# Designing an antibody Fv against a DUF4157 domain-containing protein

The target was a DUF4157 domain-containing protein: MGNRIEAKGLVEELIAGYKLPEADVIDLFRDVPLDFPIFFRKRLPFLVNRFGMIGITLRGHVWLLEKTKTDNPIWLLGLIRHEAEHVRQQRLEPLLFYPRYLLYWLGNFLNPLPSTNLRDLRKRYARTHGAYRAIPYEIAAYGAGDHLKEILRQSWQK

The starting heavy chain (HC) and light chain (LC), each numbered sequentially, were: VH: EVQLVESGGGVVQPGGSLRLSCAASGFLIRYHSLHWVRQAPGKGLEWVSVISRGGSYSYYADSVKGRFSISRDDSKNSLYLQMNSLRTEDTALYYCAKLGFYYDDDDVDEDDDGHVWGQGTTVTVSS VL: QSVLTQPPSASGTPGQRVTISCSGSSSIMRLGTLNWYQQLPGTAPKLLIYSDDDRPSGVPDRFSGSKSGTSASLAISGLQSEDEADYYCAAQIFAYRVVFGGGTKLTVL

Backbone model:
Amino acid sequence: MGNRIEAKGLVEELIAGYKLPEADVIDLFRDVPLDFPIFFRKRLPFLVNRFGMIGITLRGHVWLLEKTKTDNPIWLLGLIRHEAEHVRQQRLEPLLFYPRYLLYWLGNFLNPLPSTNLRDLRKRYARTHGAYRAIPYEIAAYGAGDHLKEILRQSWQK
Amino acid sequence: EVQLVESGGGVVQPGGSLRLSCAASGFLIRYHSLHWVRQAPGKGLEWVSVISRGGSYSYYADSVKGRFSISRDDSKNSLYLQMNSLRTEDTALYYCAKLGFYYDDDDVDEDDDGHVWGQGTTVTVSS
Amino acid sequence: QSVLTQPPSASGTPGQRVTISCSGSSSIMRLGTLNWYQQLPGTAPKLLIYSDDDRPSGVPDRFSGSKSGTSASLAISGLQSEDEADYYCAAQIFAYRVVFGGGTKLTVL
Repeated sequence: MGNRIEAKGLVEELIAGYKLPEADVIDLFRDVPLDFPIFFRKRLPFLVNRFGMIGITLRGHVWLLEKTKTDNPIWLLGLIRHEAEHVRQQRLEPLLFYPRYLLYWLGNFLNPLPSTNLRDLRKRYARTHGAYRAIPYEIAAYGAGDHLKEILRQSWQK
Repeated sequence: EVQLVESGGGVVQPGGSLRLSCAASGFLIRYHSLHWVRQAPGKGLEWVSVISRGGSYSYYADSVKGRFSISRDDSKNSLYLQMNSLRTEDTALYYCAKLGFYYDDDDVDEDDDGHVWGQGTTVTVSS
Repeated sequence: QSVLTQPPSASGTPGQRVTISCSGSSSIMRLGTLNWYQQLPGTAPKLLIYSDDDRPSGVPDRFSGSKSGTSASLAISGLQSEDEADYYCAAQIFAYRVVFGGGTKLTVL
């Protein structure tokens, strides 16, 4: 069964372990569920980690790579917030989320996208990554995760 | 060759202070969290403290919190442990260690499983 | 009083398979990345297993690890006299906490 943990418990452990500002963290998660399981794995479902993904949300379950257990708790909380946004999105549209996600991705992929030189693994997925980042669901999830990281970096003294 | 070398151990009376040093060679400590781990004579390993890369976070075992202070000087490639208000139960062999596992958005493709332990420096607290 | 529980001792004869157990609370075992260390007399600990079941370069494949629920195991097959050592499990909980087991003294008979 591996490293399964409830998202709420993980967030509470990070707050306590790193002595993060509890009120700020709780506020940043106010609008998303935390009653979903997180699985830490060496590989992600459908081997999507081979495309550079470090986490994925499927049917209200979140998988994260083991290497996301790092010395940067603000970064990890941002990742959890990102995936929690996907849990919220999937719960609001359980039948339509995946078809819309795919259609958005295909529409974006067929447009010309800025590309980078393919000098490393991240650059080898530049066109698919740009199509992925431009999906409205992903824009919202990245926005929320980035906002969390910005707030906590400013407020965390220790 | 990758190496950690501890120094600064000695004999001290209860209530005294001691400063341990750990010099790294063969790698740069700036990219890693670093730990102190101790082992009392005939006993098991006990984690003491960690300092994150960059020095933003330091954490301590409850048994030493408030008495020990971990620090790093990346320009000297060195780790330190200031031990104050020493007690007889602090008597141990003290190791510095790199215990692997770091990742953030600046180091996405790197998975560092390398562990490095020093040989230890002995601290004896006796009256 | 160790947070991770190991048997204080284990024994076997050359060629046998020996397992050393490690158990802890649900929070530590689910959060923690489980490592195993070998400590030969008079030496620093040496990493045998990391991330529950991975072996570092240079560690023979007769050493294997597993983790299930609140339990983990180190298995040593083809036991050799040089395997006589102390063995520690450890849970590394992100970057802020490491928890060691009490250790198991392995005797090769």

All structures and binding effects were computed, not measured.

Trial 1. Relative to the starting design, HC aspartate 105 to histidine with LC aspartate 54 to tryptophan made a poorer predicted binder. HC Asp105 had rested against target Trp75, and LC Asp54 had formed a salt bridge with target Lys42. Losing that charge pair may have hurt, but the variant could not be placed reliably on the target. The starting design remained the current lead.

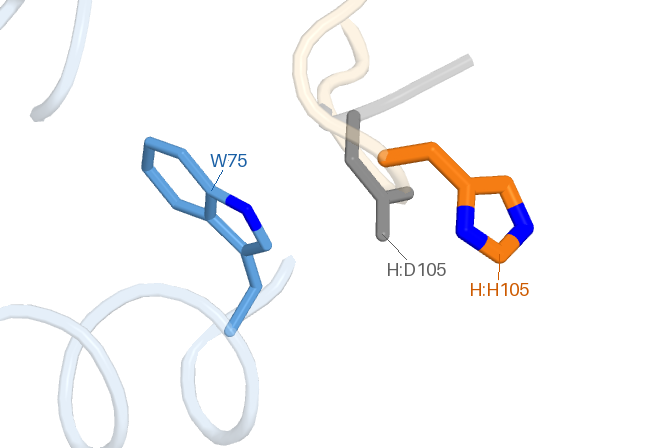
HC aspartate 105 to histidine beside target Trp75, with the old side chain gray, the new one orange and the target blue. Here and below, any dashes link polar atoms that lie close in one sampled model; the text follows the consensus of the predictions, so the two can differ.

Trial 2. The predicted outcome of LC leucine 31 to tyrosine and LC phenylalanine 94 to valine was a large loss of binding. LC Leu31 had lain against target Glu13, while LC Phe94 had nestled among target Leu10, Leu14, Tyr18, Lys69 and Leu76. No dependable structure emerged, though valine may be too small for that mostly hydrophobic patch.

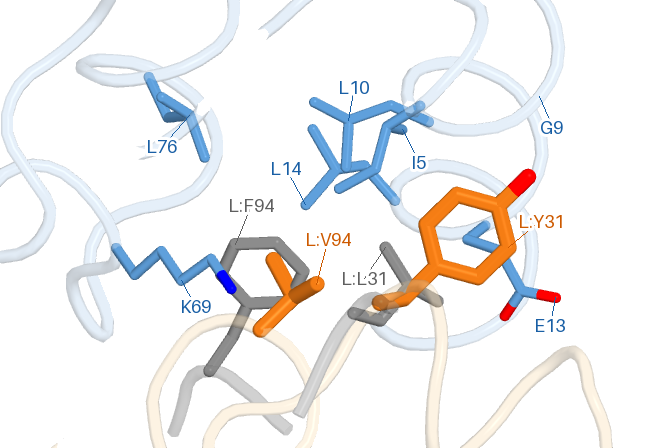
LC leucine 31 to tyrosine and phenylalanine 94 to valine, with target Ile5, Leu10, Glu13 and Leu76.

Trial 3. The affinity expected from LC isoleucine 93 to alanine and LC phenylalanine 94 to leucine trailed far behind that of the current lead. LC Ile93 had only grazed target Glu13, so the well-packed phenylalanine seemed the greater loss. The new contacts were uncertain, but leucine, though hydrophobic, lacks a ring's broad, flat face.

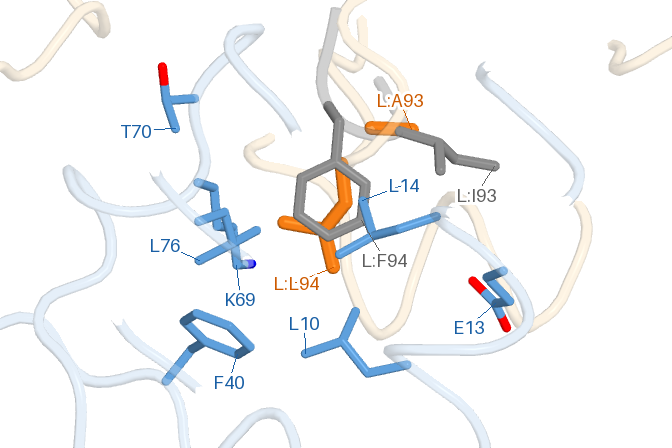
LC isoleucine 93 to alanine and phenylalanine 94 to leucine, with target Leu10, Glu13, Leu14 and Leu76.

Trial 4. The sequence containing HC tyrosine 57 to glutamate and LC tyrosine 96 to arginine was predicted to bind much more loosely. HC Tyr57 had leaned on target Trp156, and LC Tyr96 had covered target Gly17 and Tyr18 while hydrogen bonding to Glu13. Flexible, charged side chains may replace such rings poorly, although there was no trustworthy model to confirm it.

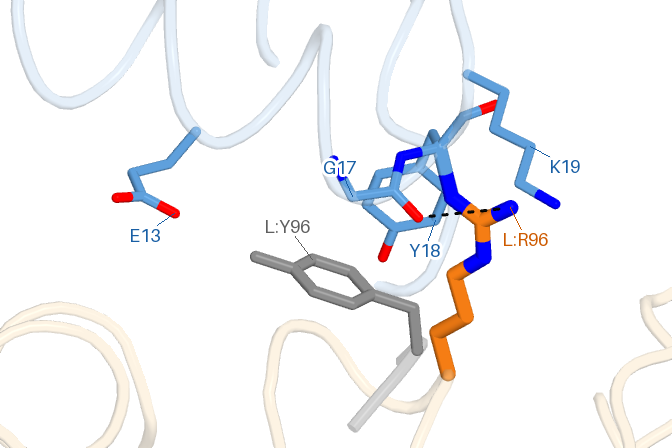
LC tyrosine 96 to arginine, with target Glu13, Gly17, Tyr18 and Lys19.

Trial 5. The variant with LC phenylalanine 94 to isoleucine and LC tyrosine 96 to arginine was a far worse predicted binder than the current lead. Its position was unresolved, but it had lost both rings that the third LC binding loop laid against target Tyr18.

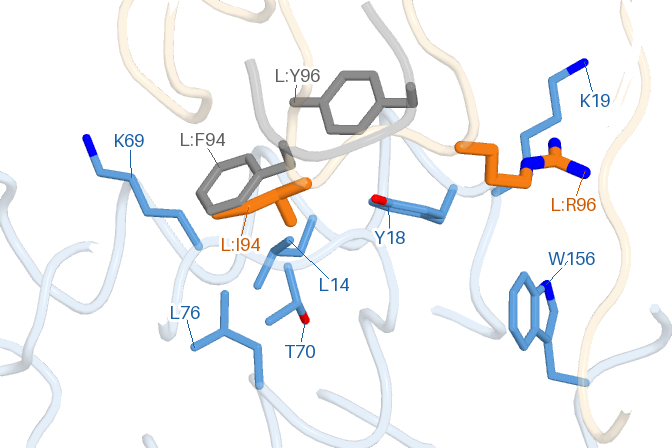
LC phenylalanine 94 to isoleucine and tyrosine 96 to arginine, with target Leu14, Tyr18, Lys69 and Leu76.

Trial 6. LC leucine 31 to valine with LC phenylalanine 94 to leucine was compared with the current lead, and its computed binding was much worse. Both substitutions shrank side chains that had met the target helix bearing Leu10, Glu13 and Leu14. Looser packing was plausible, though no reliable complex showed it.

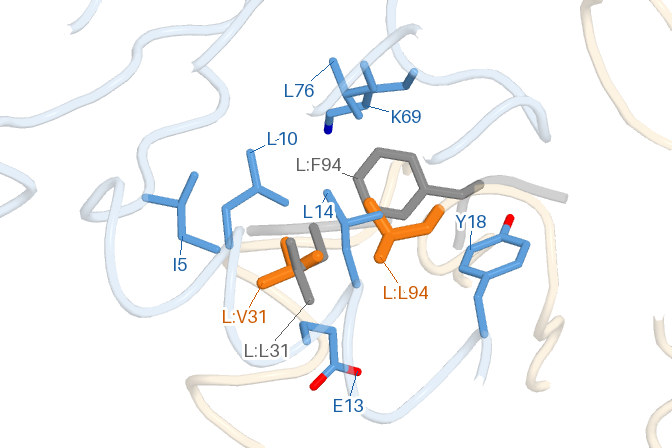
LC leucine 31 to valine and phenylalanine 94 to leucine, with target Leu10, Glu13, Leu14 and Tyr18.

Trial 7. Relative to the current lead, LC leucine 31 to arginine and LC tyrosine 96 to arginine made a far poorer predicted binder. Both original residues had touched target Glu13. The arginines could not be located with confidence, but adding positive charge near that glutamate apparently did not make up for what was removed.

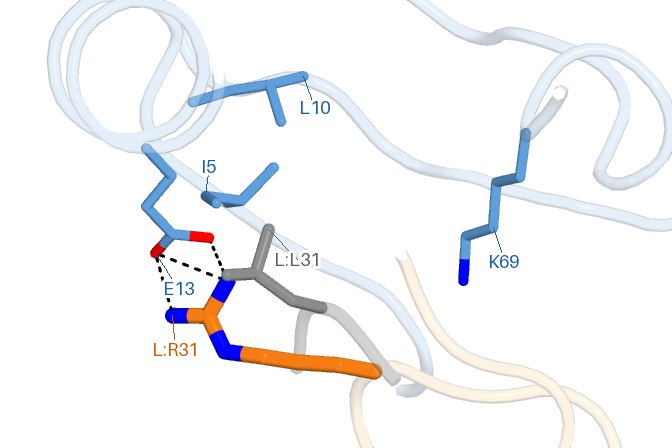
LC leucine 31 to arginine, with target Ile5, Leu10, Glu13 and Lys69.

Trial 8. The modelled outcome of LC alanine 95 to valine and LC tyrosine 96 to aspartate was a steep loss of binding. LC Ala95 had sat against target Asp71, its backbone hydrogen bonded to target Tyr18. Valine might crowd that spot, and aspartate might repel target Glu13, but without a settled structure both ideas stayed conjecture.

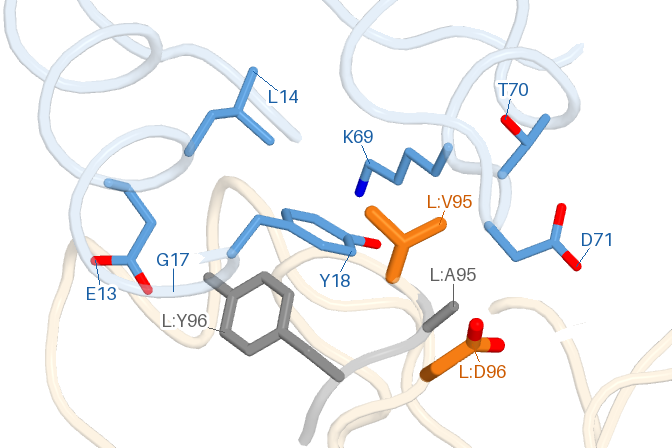
LC alanine 95 to valine and tyrosine 96 to aspartate, laid onto the earlier design's pose, with target Glu13, Tyr18 and Asp71.

Trial 9. The predicted affinity conferred by LC arginine 30 to asparagine and LC tyrosine 96 to arginine fell far below that of the current lead. LC Arg30 had merely brushed target Gly2, Arg4 and Lys69. Suspicion therefore fell on the loss of LC Tyr96, although the new arrangement was unclear.

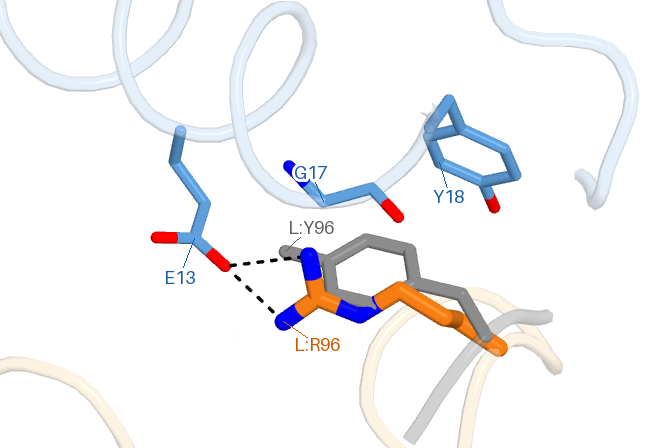
LC tyrosine 96 to arginine, with target Glu13, Gly17 and Tyr18.

Trial 10. The sequence containing HC tyrosine 59 to valine and LC arginine 30 to lysine was predicted to bind more tightly, and became the current lead. HC Tyr59 had packed against target Tyr18 and hydrogen bonded to its backbone, whereas valine only skimmed target Gly17. LC Lys30, like the arginine, touched the target's N-terminal stretch lightly. Elsewhere, HC Ser56 gained contact with target Trp156, but these changes did not readily explain the improvement.

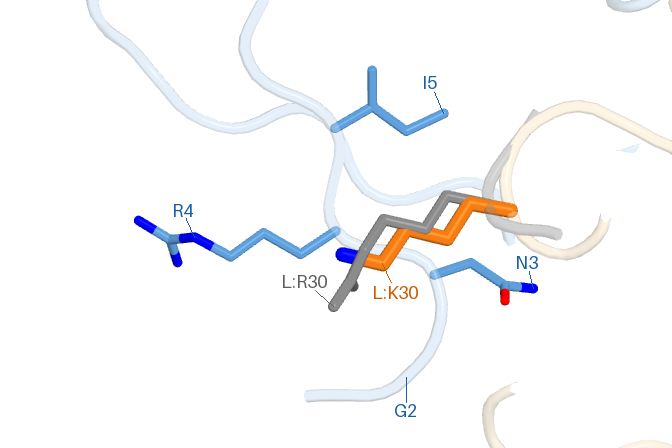
LC arginine 30 to lysine, with target Gly2, Asn3, Arg4 and Ile5.

Trial 11. The variant with HC valine 59 to phenylalanine and LC phenylalanine 94 to valine was a much worse predicted binder than the current lead. It yielded no convincing complex. A ring in place of the scarcely engaged HC Val59 seemingly could not offset taking one from the patch around target Leu10, Leu14 and Leu76.

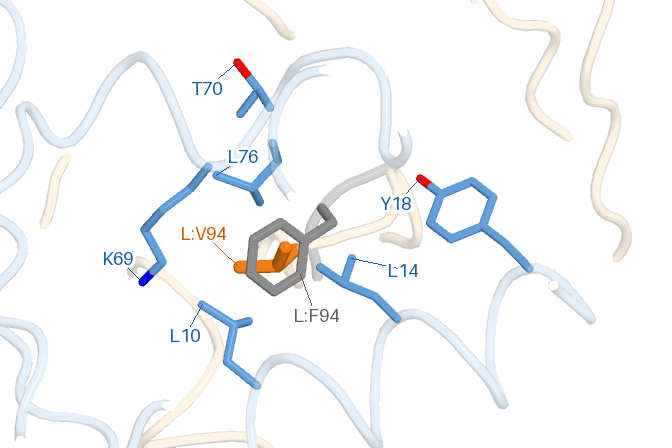
LC phenylalanine 94 to valine, with target Leu10, Leu14, Tyr18 and Leu76.

Trial 12. HC valine 59 to phenylalanine with LC leucine 31 to tyrosine was set against the current lead. Its computed binding was better, and both substitutions were kept. HC Phe59 restored packing against target Tyr18. LC Tyr31 retained leucine's contacts with target Glu13 and Lys69, reached Ile5 and Leu10, and hydrogen bonded to the Gly9 backbone, as suits a large ring with a polar tip. LC Lys30 also settled against target Ile5, while packing was lost between HC Ser56 and target Trp156 and between LC Tyr96 and target Glu13. Each substitution had earlier accompanied LC Val94, making that valine the likely cause of the losses in trials 2 and 11.

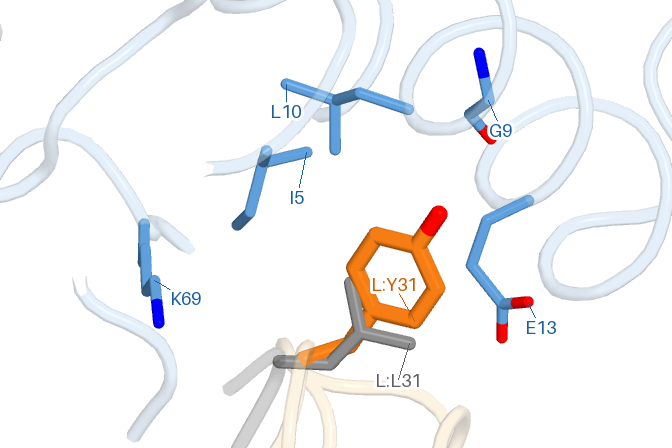
LC leucine 31 to tyrosine, with target Ile5, Gly9, Leu10, Glu13 and Lys69.

Trial 13. Relative to the current lead, HC glycine 55 to tyrosine and HC tyrosine 103 to methionine made a better predicted binder, which was carried forward. HC Gly55 had made no lasting contact, but tyrosine reached target Asn72. HC Tyr103 had rested on target Lys67, while methionine also engaged Ile54 and Trp75, perhaps because its flexible, nonpolar chain fitted that surface. Either substitution, or both, could have supplied the gain.

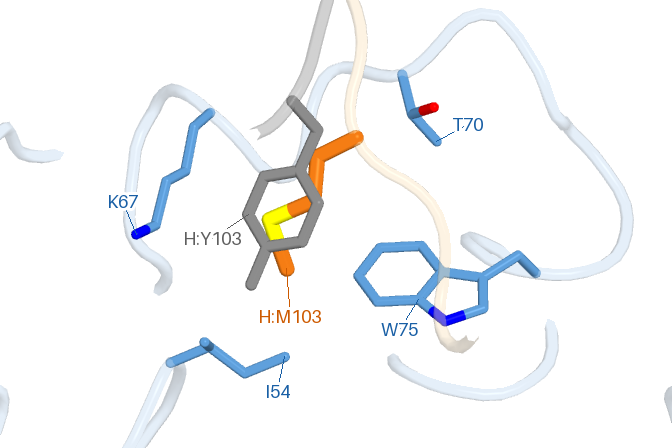
HC tyrosine 103 to methionine, with target Ile54, Lys67, Thr70 and Trp75.

Trial 14. The predicted outcome of HC serine 56 to arginine and LC tyrosine 96 to arginine was a large drop in binding. HC Arg56 lay against target Lys158, which serine had hardly reached, and hydrogen bonded to target Asn72. LC Arg96 still covered target Gly17 and Tyr18, and replaced the hydrogen bond to Glu13 with a salt bridge. A backbone hydrogen bond to target Tyr18 moved from LC Ala95 to LC Phe94. These contacts did not explain the loss, though stripping water from charged groups can cost more than their new bonds repay.

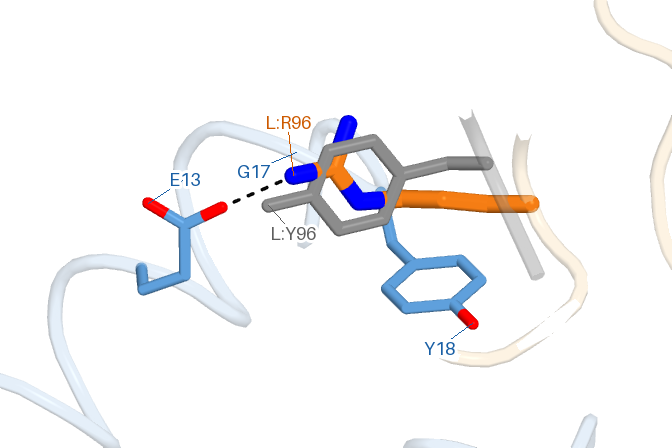
LC tyrosine 96 to arginine, beside target Glu13, Gly17 and Tyr18.

Trial 15. The affinity computed for LC aspartate 53 to proline and LC phenylalanine 94 to leucine trailed that of the current lead by a wide margin. Proline removed a salt bridge to target Lys42 and may have strained its loop, while the hydrophobic patch again lost its ring. No clear binding geometry emerged.

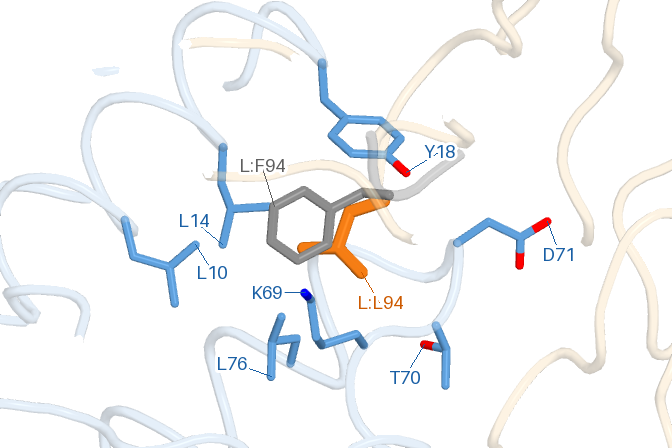
LC phenylalanine 94 to leucine, with target Leu10, Leu14, Tyr18 and Leu76.

Trial 16. The sequence containing HC aspartate 104 to leucine and LC phenylalanine 94 to serine was predicted to bind far more loosely. HC Asp104 had no consistent contact with the target. The variant's placement was doubtful, but small, polar serine facing the target's leucines seemed the likelier problem.

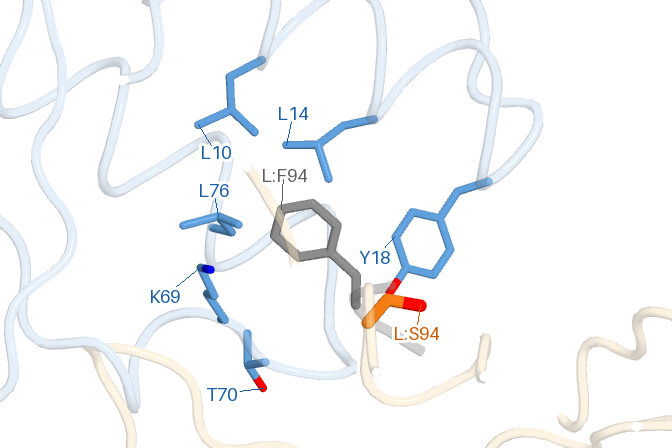
LC phenylalanine 94 to serine, laid onto the earlier design's pose, with target Leu10, Leu14, Tyr18 and Leu76.

Trial 17. The variant with HC tyrosine 55 to glycine and LC phenylalanine 94 to leucine was a far worse predicted binder than the current lead. Glycine gave up the contact with target Asn72. Leucine still met target Leu10, Leu14 and Lys69 but no longer Tyr18 or Leu76, suggesting that it could not span the patch. The antibody also shifted, losing HC packing at target Thr70 and Asp71. New contacts, including a salt bridge from HC Asp106 to target Arg133, apparently did not compensate.

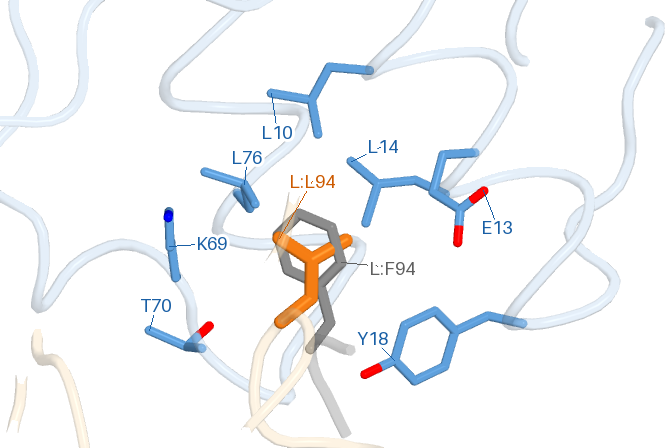
LC phenylalanine 94 to leucine, with target Leu10, Leu14, Tyr18, Lys69 and Leu76.

The best design overall came from trial 13: VH: EVQLVESGGGVVQPGGSLRLSCAASGFLIRYHSLHWVRQAPGKGLEWVSVISRGYSYSFYADSVKGRFSISRDDSKNSLYLQMNSLRTEDTALYYCAKLGFYMDDDDVDEDDDGHVWGQGTTVTVSS VL: QSVLTQPPSASGTPGQRVTISCSGSSSIMKYGTLNWYQQLPGTAPKLLIYSDDDRPSGVPDRFSGSKSGTSASLAISGLQSEDEADYYCAAQIFAYRVVFGGGTKLTVL

It differed from the start by HC Tyr55, Phe59 and Met103 and LC Lys30 and Tyr31. Its predicted binding was far better, and its interface was modelled with confidence.

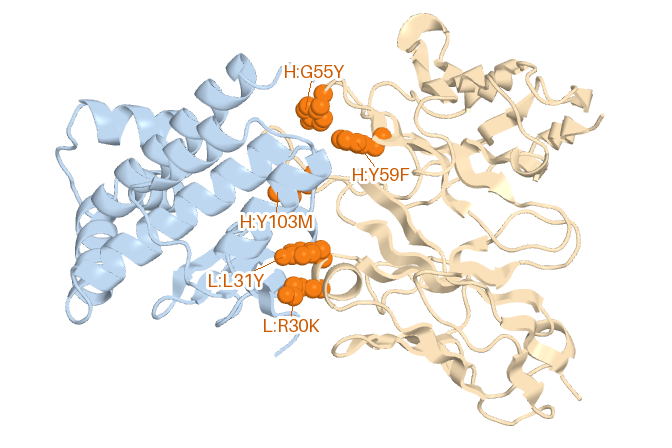
The final complex, with the target pale blue, the binder pale orange and side chains that differ from the start as orange spheres.

Above all, the predictions favored aromatic side chains along the target helix from Gly9 to Tyr18: LC Phe94 in the hydrophobic patch, LC Tyr96 over target Gly17 and Tyr18, and, introduced together, LC Tyr31 and HC Phe59. They also favored the pairing of flexible, nonpolar HC Met103 near target Ile54 and Trp75 with a ring at HC 55 against target Asn72. The best design kept its polar anchors too, with HC Ser33 and Arg53 holding target Asp71, and LC Asp53 and Asp54 pairing with target Lys42.

The predictions argued against smaller, nonaromatic residues at LC 94 and charged ones at LC 96, even where a salt bridge could form. Neither kind of substitution was tried alone, but every variant carrying one was predicted to bind far worse.